# Fitting a nanobody to a patchwork of charge and grease

How do you hold on to a surface where greasy side chains lie right beside charged ones? Covering a hydrophobic patch is usually favorable, but it can also strip water from the neighboring charges, which then need new partners. That was the problem posed by our target, a DUF6894 domain-containing protein from Hyphomicrobiales.

The target sequence: MPRYFVDTDDGTTSVVDREGFEFADPGAARNAAIRALRDMAADSLPDGTSRTFRVAVRANARTLLYSATLIFEGHWEKGLPGAGN

The starting nanobody: QVQLQESGGGLVQAGGSLRLSCAASGNIRSIYQMGWYRQAPGKEREFVAAILGKGFKRYADSVKGRFTISRDNAKNTVYLQMNSLKPEDTAVYYCASGREKYWGQGTQVTVSS

Predicted structure:
């Protein structure tokens, strides 16, 4: 199976995939990256802070095939005590 | 910073088994991508296995079928199950999370014939 490289960023830690993973096609690699994006958000979002999650799929060190960004922005509505706005 | 702690190494006879652990702490909240590497005396550090999430795994050809990488999300820990060990597997084993210059002390695996 072809090898693809899946980079991840959970808003605090970026990981460049230097080893790669084998997938049947680029669509399968994309789906794995999207699953990673969802899972990173699930692990992080309950802390309530605004955060940006990113993933990328590369065919090799220089060739970007797919990227996705998930942005969470949250705020207390005006007048709530302790919101920190 | 990310702090990674390897454990589980030791002396074992050829054909034996060991399970290595890599626990992550510090600023990392998740070990979504992890890899195992090894370095034998006088040789370059080489790739052993990698995991992405729970189900996507890759192995070096030399360990395929003998080693299994896995993770436990509740413990924020990645494991390397090493079966059918050979003297050629003797090395210091390191885990890493995409940062090449952050290697712990590693855990020694010695396989006697």
């Amino acid at each position: 199976m072809p090898r693809y490289f899946v980079d991840t960023d959970d808003g605090t830690t970026s990981v460049v995939d230097r080893e790669g993973f084998e997938f049947a096609d680029p669509g399968a690699a994309r789906n794995a990256a999207i699953r990673a994006l969802r899972d990173m958000a699930a692990d992080s979002l309950p802390d309530g802070t605004s955060r940006t999650f990113r993933v990328a799929v590369r065919a090799n060190a220089r060739t970007l095939l797919y990227s996705a960004t998930l942005i969470f922005e949250g705020h207390w509505e005006k007048g709530l005590p302790g919101a920190g706005n | 910073q990310v702090q990674l702690q390897e454990s589980g190494g030791g002396l074992v006879q050829a054909g034996g088994s060991l399970r290595l652990s890599c626990a992550a702490s510090g600023n990392i909240r998740s070990i979504y991508q992890m890899g195992w590497y090894r370095q034998a005396p006088g040789k370059e550090r080489e790739f052993v296995a990698a995991i992405l999430g729970k189900g996507f795994k890759r192995y070096a050809d030399s360990v395929k079928g003998r080693f299994t990488i896995s993770r436990d999300n509740a413990k924020n820990t990645v494991y390397l199950q090493m079966n059918s060990l050979k003297p050629e597997d003797t090395a210091v084993y390191y885990c890493a999370s995409g940062r090449e210059k952050y290697w712990g002390q590693g855990t020694q695996v010695t396989v006697s014939s």

Every structure here, and every verdict on whether binding rose, fell or held steady, came from computation rather than measurement. Residues are numbered sequentially along each chain, not by an antibody scheme.

In the starting model, the nanobody's CDR1 and CDR2 loops spanned the target's strands and a helix, while CDR3 and the framework met a target loop carrying Arg18 and Glu19. Each design made one replacement in the best nanobody so far, which we'll call the baseline.

## 1. Glu100 to Tyr

We begin in CDR3, where changing Glu100 to Tyr was expected to reduce affinity. The glutamate had lain against the target's Arg18 and formed a salt bridge with it. Tyrosine is bulkier and uncharged, so it probably made a poorer partner for that arginine, although the variant could not be placed reliably on the target.

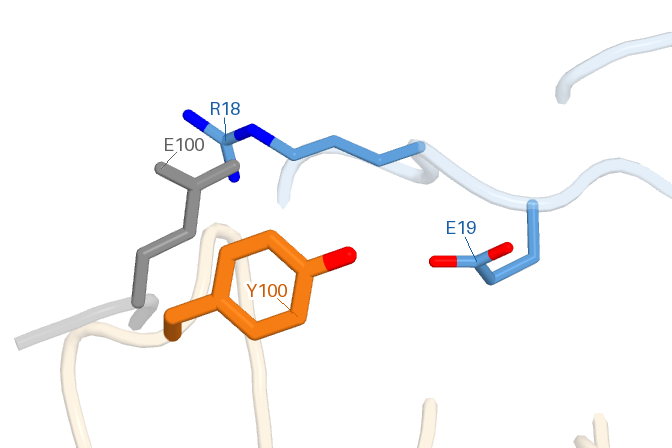
Glu100 to Tyr overlaid on the earlier pose, with the old side chain gray, the new one orange, and target Arg18 and Glu19 blue. Each close-up shows one of several predicted models, with close polar atoms joined by dashes; some don't hold up in repeat predictions, and the text doesn't count them.

## 2. Gln33 to Ile

In CDR1, Gln33 to Ile was expected to leave affinity about the same. Glutamine had hydrogen-bonded to the target's Thr8 and Val6 backbone while touching Val15 and Asp17. Isoleucine gave up the bonds, kept the packing and reached target Phe21. Hydrophobic contact apparently made up for polar contact, but with no net gain, Gln33 stayed.

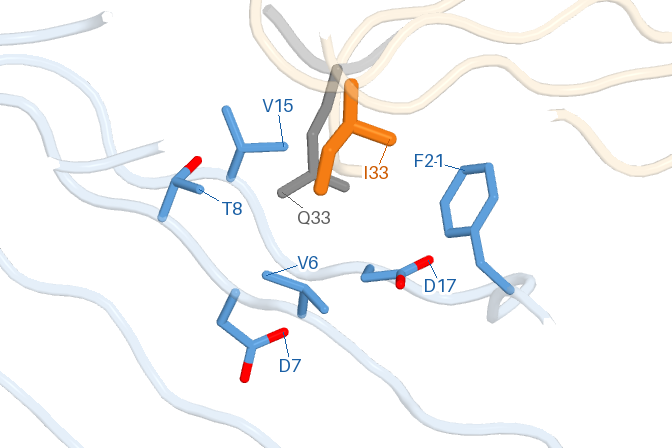
Gln33 to Ile among target Val6, Thr8, Val15, Asp17 and Phe21.

## 3. Leu52 to Pro

The CDR2 replacement Leu52 to Pro was expected to reduce affinity sharply. Leucine had rested on a hydrophobic patch formed by the target's Val6 and Phe21. With proline, no trustworthy complex emerged. Its short ring probably could not cover that patch, and it may also have distorted the backbone.

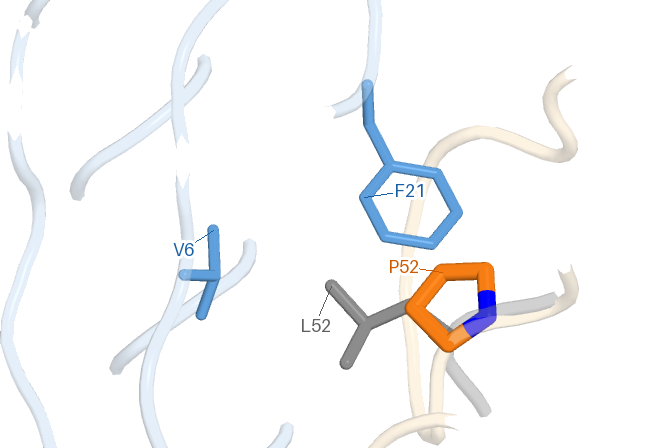
Leu52 to Pro, overlaid on the earlier pose beside target Val6 and Phe21.

## 4. Tyr32 to Arg

A large reduction in affinity was expected from Tyr32 to Arg, in CDR1. Tyrosine had leaned on Ala36 and Asp39 of the target helix, hydrogen-bonding to the aspartate. You might think arginine would suit an acidic neighbor, yet the binding arrangement became uncertain. Perhaps the ring's nonpolar surface mattered more than an opposite charge.

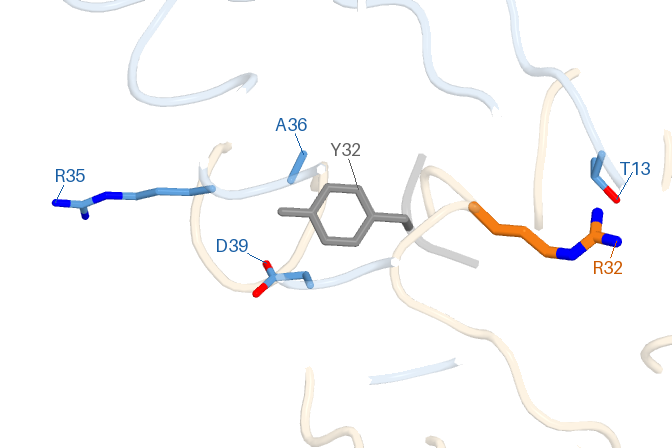
Tyr32 to Arg with target Thr13, Arg35, Ala36 and Asp39.

## 5. Arg58 to Ser

Shortening Arg58 to Ser in CDR2 was expected to reduce affinity. This arginine had packed against the target's Arg3 and Phe21, hydrogen-bonded to the backbone of Glu19 and Gly20, and formed a salt bridge with Glu19. The variant's placement was unreliable, but serine was presumably too short to sustain that network, whose value seemed to outweigh any repulsion from Arg3.

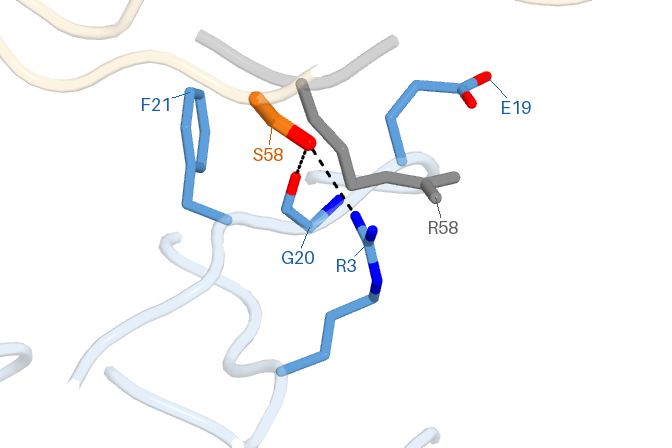
Arg58 to Ser near target Arg3, Glu19, Gly20 and Phe21.

## 6. Lys57 to Thr

Next door, Lys57 to Thr was expected to preserve affinity, and the baseline stood. Both side chains merely grazed the target's Phe21. Elsewhere, the nanobody's Glu100 lost its packing and salt bridge with target Arg18 at no evident cost, which suggested that this pairing was not indispensable.

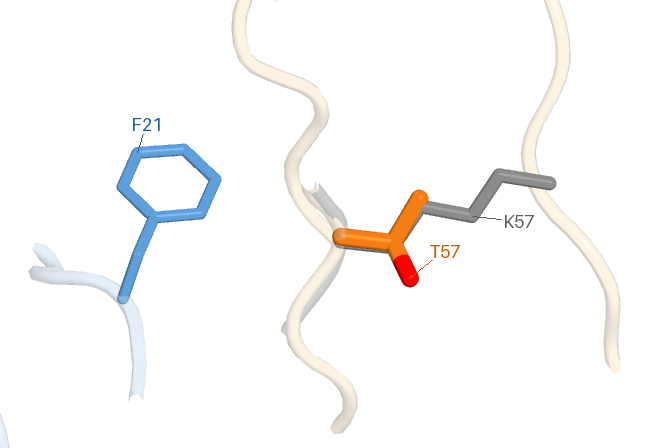
Lys57 to Thr beside target Phe21.

## 7. Phe56 to Ala

Trimming Phe56 to Ala, also in CDR2, made little difference to expected affinity. The ring had touched the target's Phe23 and Ala32, whereas alanine met Phe21 and Phe23. The nanobody's Gly98 also lost its backbone hydrogen bond to target Arg18. The shifted packing may have compensated, but alanine was not adopted.

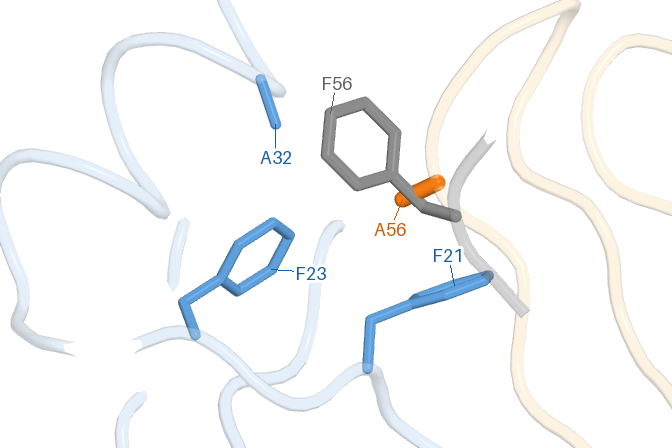
Phe56 to Ala with target Phe21, Phe23 and Ala32.

## 8. Tyr32 to Ile

With Tyr32 to Ile, affinity was expected to hold steady, so tyrosine remained. Isoleucine lost the hydrogen bond to target Asp39 but nestled against Thr8, Asp39 and Met40, while the nanobody's Leu52 took over contact with target Ala36. Set beside the arginine result, this suggested that nonpolar packing could serve here without the hydrogen bond.

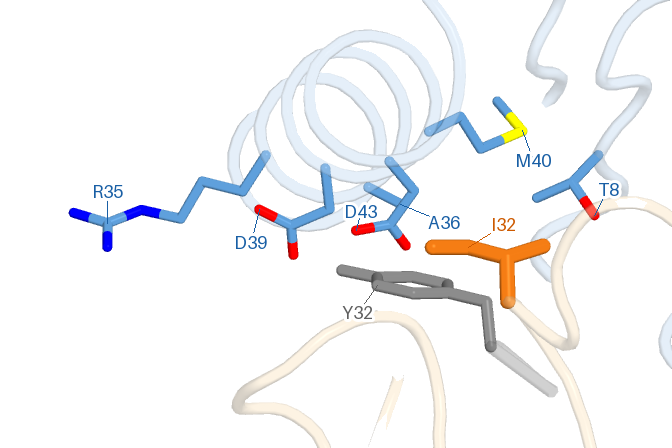
Tyr32 to Ile among target Thr8, Ala36, Asp39 and Met40.

## 9. Arg58 to Gly

Removing a side chain altogether, Arg58 to Gly was expected to reduce affinity. As with serine, the modelling did not settle on a dependable complex. The likely cause was the same, since glycine had nothing to replace arginine's reach to the target's Glu19, Gly20 and Phe21.

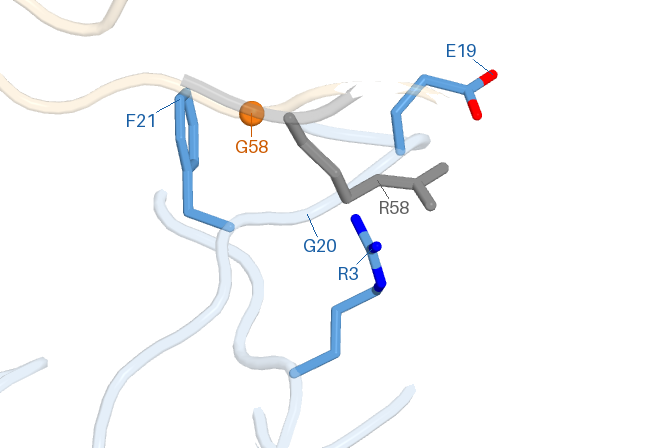
Arg58 to Gly near target Arg3, Glu19, Gly20 and Phe21.

## 10. Leu52 to Asp

Changing Leu52 to Asp was expected to reduce affinity greatly. Where aspartate would sit was unresolved, but in leucine's place it would have pressed a charge against the target's Val6 and Phe21. A carboxylate is costly to pull out of water, and those side chains probably offered nothing in return.

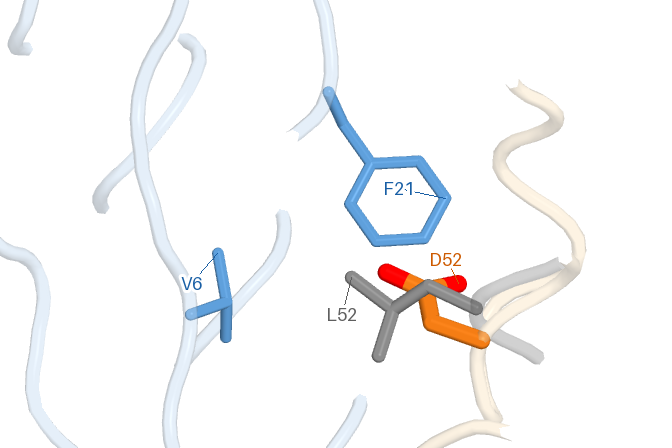
Leu52 to Asp, overlaid on the earlier pose beside target Val6 and Phe21.

## 11. Glu100 to Arg

The charge reversal Glu100 to Arg brought a steep drop in expected affinity. It put a positive side chain where a negative one had paired with the target's Arg18. Repulsion would explain why this fared worse than tyrosine, though there was no reliable structure to confirm it.

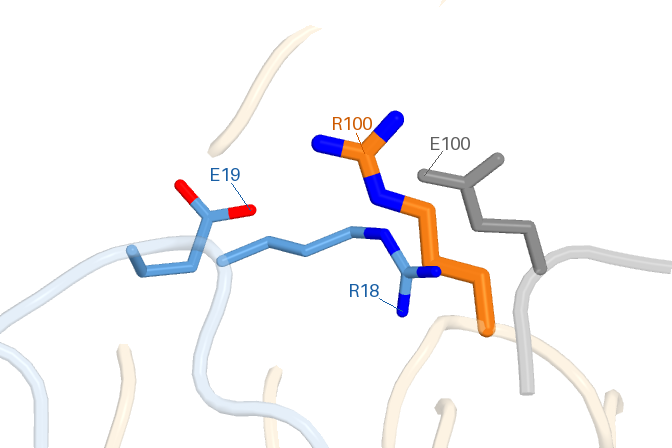
Glu100 to Arg, overlaid on the earlier pose near target Arg18 and Glu19.

## 12. Glu100 to Gln

Converting Glu100 to Gln was expected to reduce affinity. Glutamine kept roughly the shape that had lain against target Arg18 but lacked the charge, and its own contacts remained uncertain. So negative did best here, neutral worse and positive worst. That order pointed to a preference for negative charge, even if a particular salt bridge could come and go.

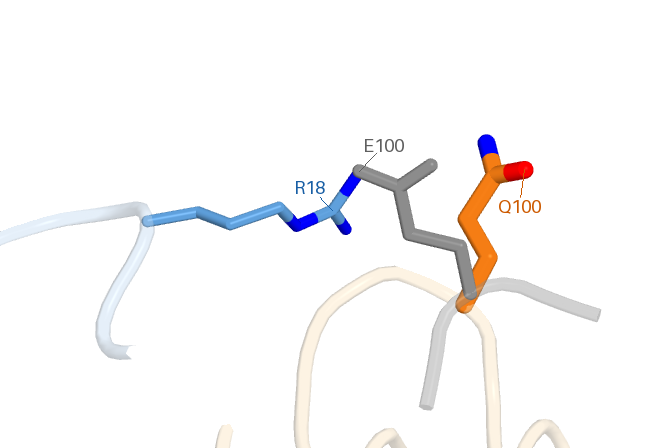
Glu100 to Gln beside target Arg18.

## 13. Arg99 to Asp

One position earlier in CDR3, Arg99 to Asp was expected to enhance affinity greatly, and this design became the baseline. Arginine had made no lasting contact, whereas aspartate settled against the target's Val15. In CDR1, Ser30 now touched target Thr13 and Ile31 touched target Val15. The hydrogen bond from the nanobody's Gly98 to target Arg18 became a backbone-to-backbone one.

Notice that the aspartate formed no salt bridge. A short, acidic residue may instead have let CDR3 seat more snugly along the target's strand.

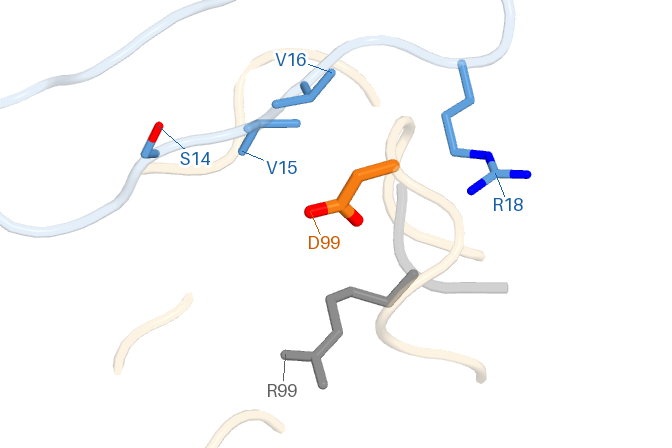
Arg99 to Asp, with the old nanobody overlaid on the new pose, near target Ser14, Val15, Val16 and Arg18.

## 14. Tyr32 to His

Against this baseline, Tyr32 to His was expected to reduce affinity severely. By now tyrosine lay against the target's Thr8 and Met40 and hydrogen-bonded to Asp43. Histidine touched Met40 and Asp43 without that bond. The nanobody also lost packing from Ile31 to target Val15 and from Gln33 to target Asp17, along with Gly98's backbone bond. Like arginine, histidine may have been too polar here.

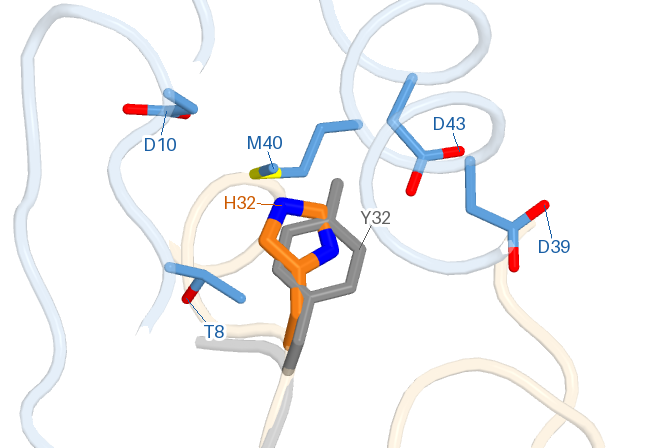
Tyr32 to His among target Thr8, Asp10, Asp39, Met40 and Asp43.

## 15. Gly53 to Thr

No real change in affinity was expected from Gly53 to Thr, in CDR2. Glycine had made no consistent contact, and threonine reached Ala36 on the target helix. There seemed to be room for a small side chain but little reward for adding one, so glycine stayed.

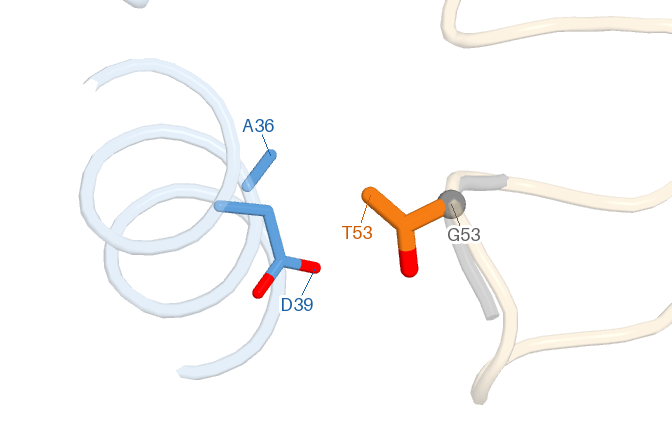
Gly53 to Thr beside target Ala36 and Asp39.

## 16. Arg58 to Ser

Tried again with Asp99 in place, Arg58 to Ser was expected to reduce affinity sharply. This time the model showed what went missing. Serine kept only the contact with target Phe21, losing the Glu19 salt bridge, the backbone bonds to Glu19 and Gly20, and the packing against Arg3 and Glu22.

Farther away, the nanobody's Ile31, Gln33 and Gly98 lost their links to target Val15, Thr8 and Arg18, respectively. Arg58 therefore appeared to steady much of the interface.

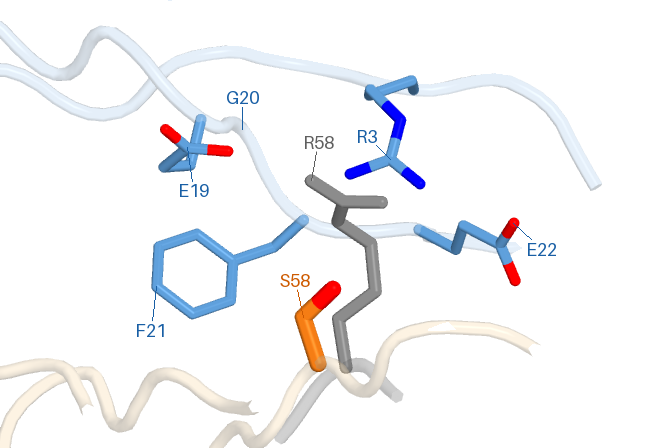
Arg58 to Ser with target Arg3, Glu19, Gly20, Phe21 and Glu22.

## 17. Phe56 to Tyr

Adding a hydroxyl, Phe56 to Tyr was expected to enhance affinity, and it joined Asp99 in the baseline. The ring stayed on the target's Phe23 and Ala32 but left Arg35. Meanwhile, CDR1 rearranged its contacts. Arg29 met target Asp43, Ile31 left target Val15, and Tyr32 traded target Met40 and Asp43 for packing against Ala36 and a hydrogen bond to Asp39. The new hydroxyl had no evident bonding partner on the target, so its benefit may have been indirect.

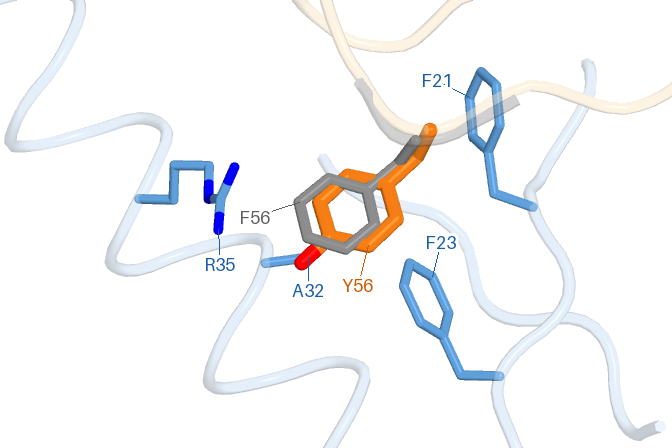
Phe56 to Tyr among target Phe21, Phe23, Ala32 and Arg35.

## 18. Tyr56 to Met

Expected affinity fell a long way with Tyr56 to Met. Methionine kept contact with the target's Phe23 but exchanged Ala32 for Phe21. It is tempting to blame the lost bridge from strand to helix. However, alanine had made the same exchange harmlessly on an earlier baseline, so these contacts alone did not explain the drop.

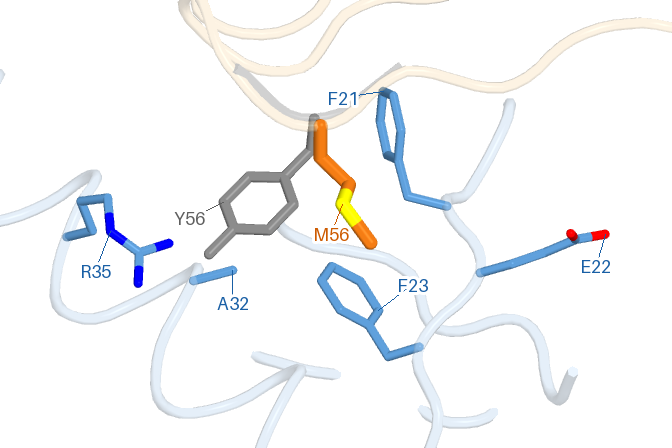
Tyr56 to Met with target Phe21, Glu22, Phe23, Ala32 and Arg35.

## 19. Asp99 to Gln

Changing Asp99 to Gln was expected to reduce affinity greatly. Aspartate had lain against the target's Val15 and Val16, while glutamine contacted Arg18 instead. In CDR1, Arg29, Ser30 and Tyr32 lost their packing against target Asp43, Thr13 and Thr8, respectively. Both glutamine and arginine are longer than aspartate and lack its negative charge, so length, charge or both could have been responsible.

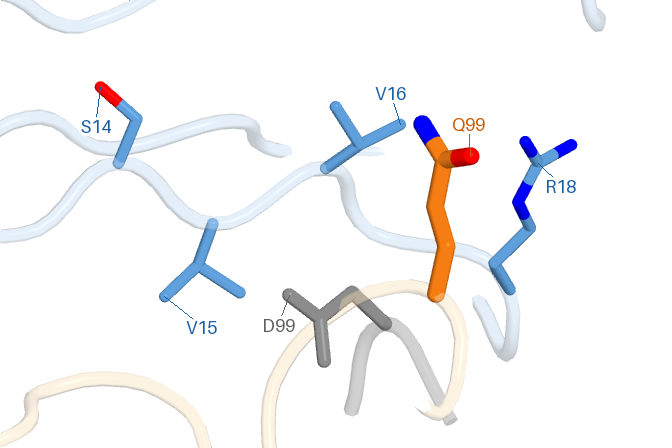
Asp99 to Gln near target Ser14, Val15, Val16 and Arg18.

## What this target wants from a binder

The best design overall came from design 17, carrying Arg99 to Asp and Phe56 to Tyr. Its interface was modelled with confidence, and its expected affinity was far above that of the starting nanobody.

The final sequence: QVQLQESGGGLVQAGGSLRLSCAASGNIRSIYQMGWYRQAPGKEREFVAAILGKGYKRYADSVKGRFTISRDNAKNTVYLQMNSLKPEDTAVYYCASGDEKYWGQGTQVTVSS

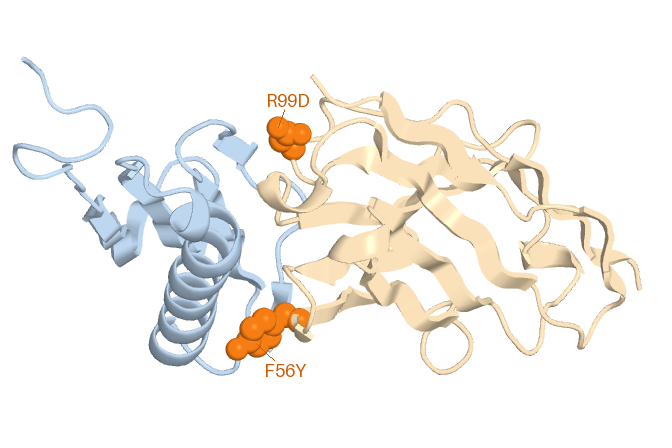
The final complex, with the target pale blue, the nanobody pale orange, and the Tyr56 and Asp99 side chains as orange spheres.

So what should you take away? In CDR2, the predictions favored a hydrophobic leucine at 52 over the target's Val6 and Phe21, and an arginine at 58 to grip the target loop at Glu19 and Gly20. Tyrosine did best at 56, against target Phe23 and Ala32. In CDR3, they favored acidic residues: a short aspartate at 99 beside target Val15 and Val16, and glutamate at 100 against target Arg18, although the final model showed no salt bridge there and placed it near the like-charged Glu19. In CDR1, position 32 seemed to need nonpolar bulk, from tyrosine or isoleucine, while 33 accepted either hydrogen bonding or hydrophobic packing.

The predictions argued against proline or aspartate at 52, tiny residues at 58, arginine or histidine at 32, and methionine at 56. At 99 and 100, they disfavored every neutral or positive side chain tried.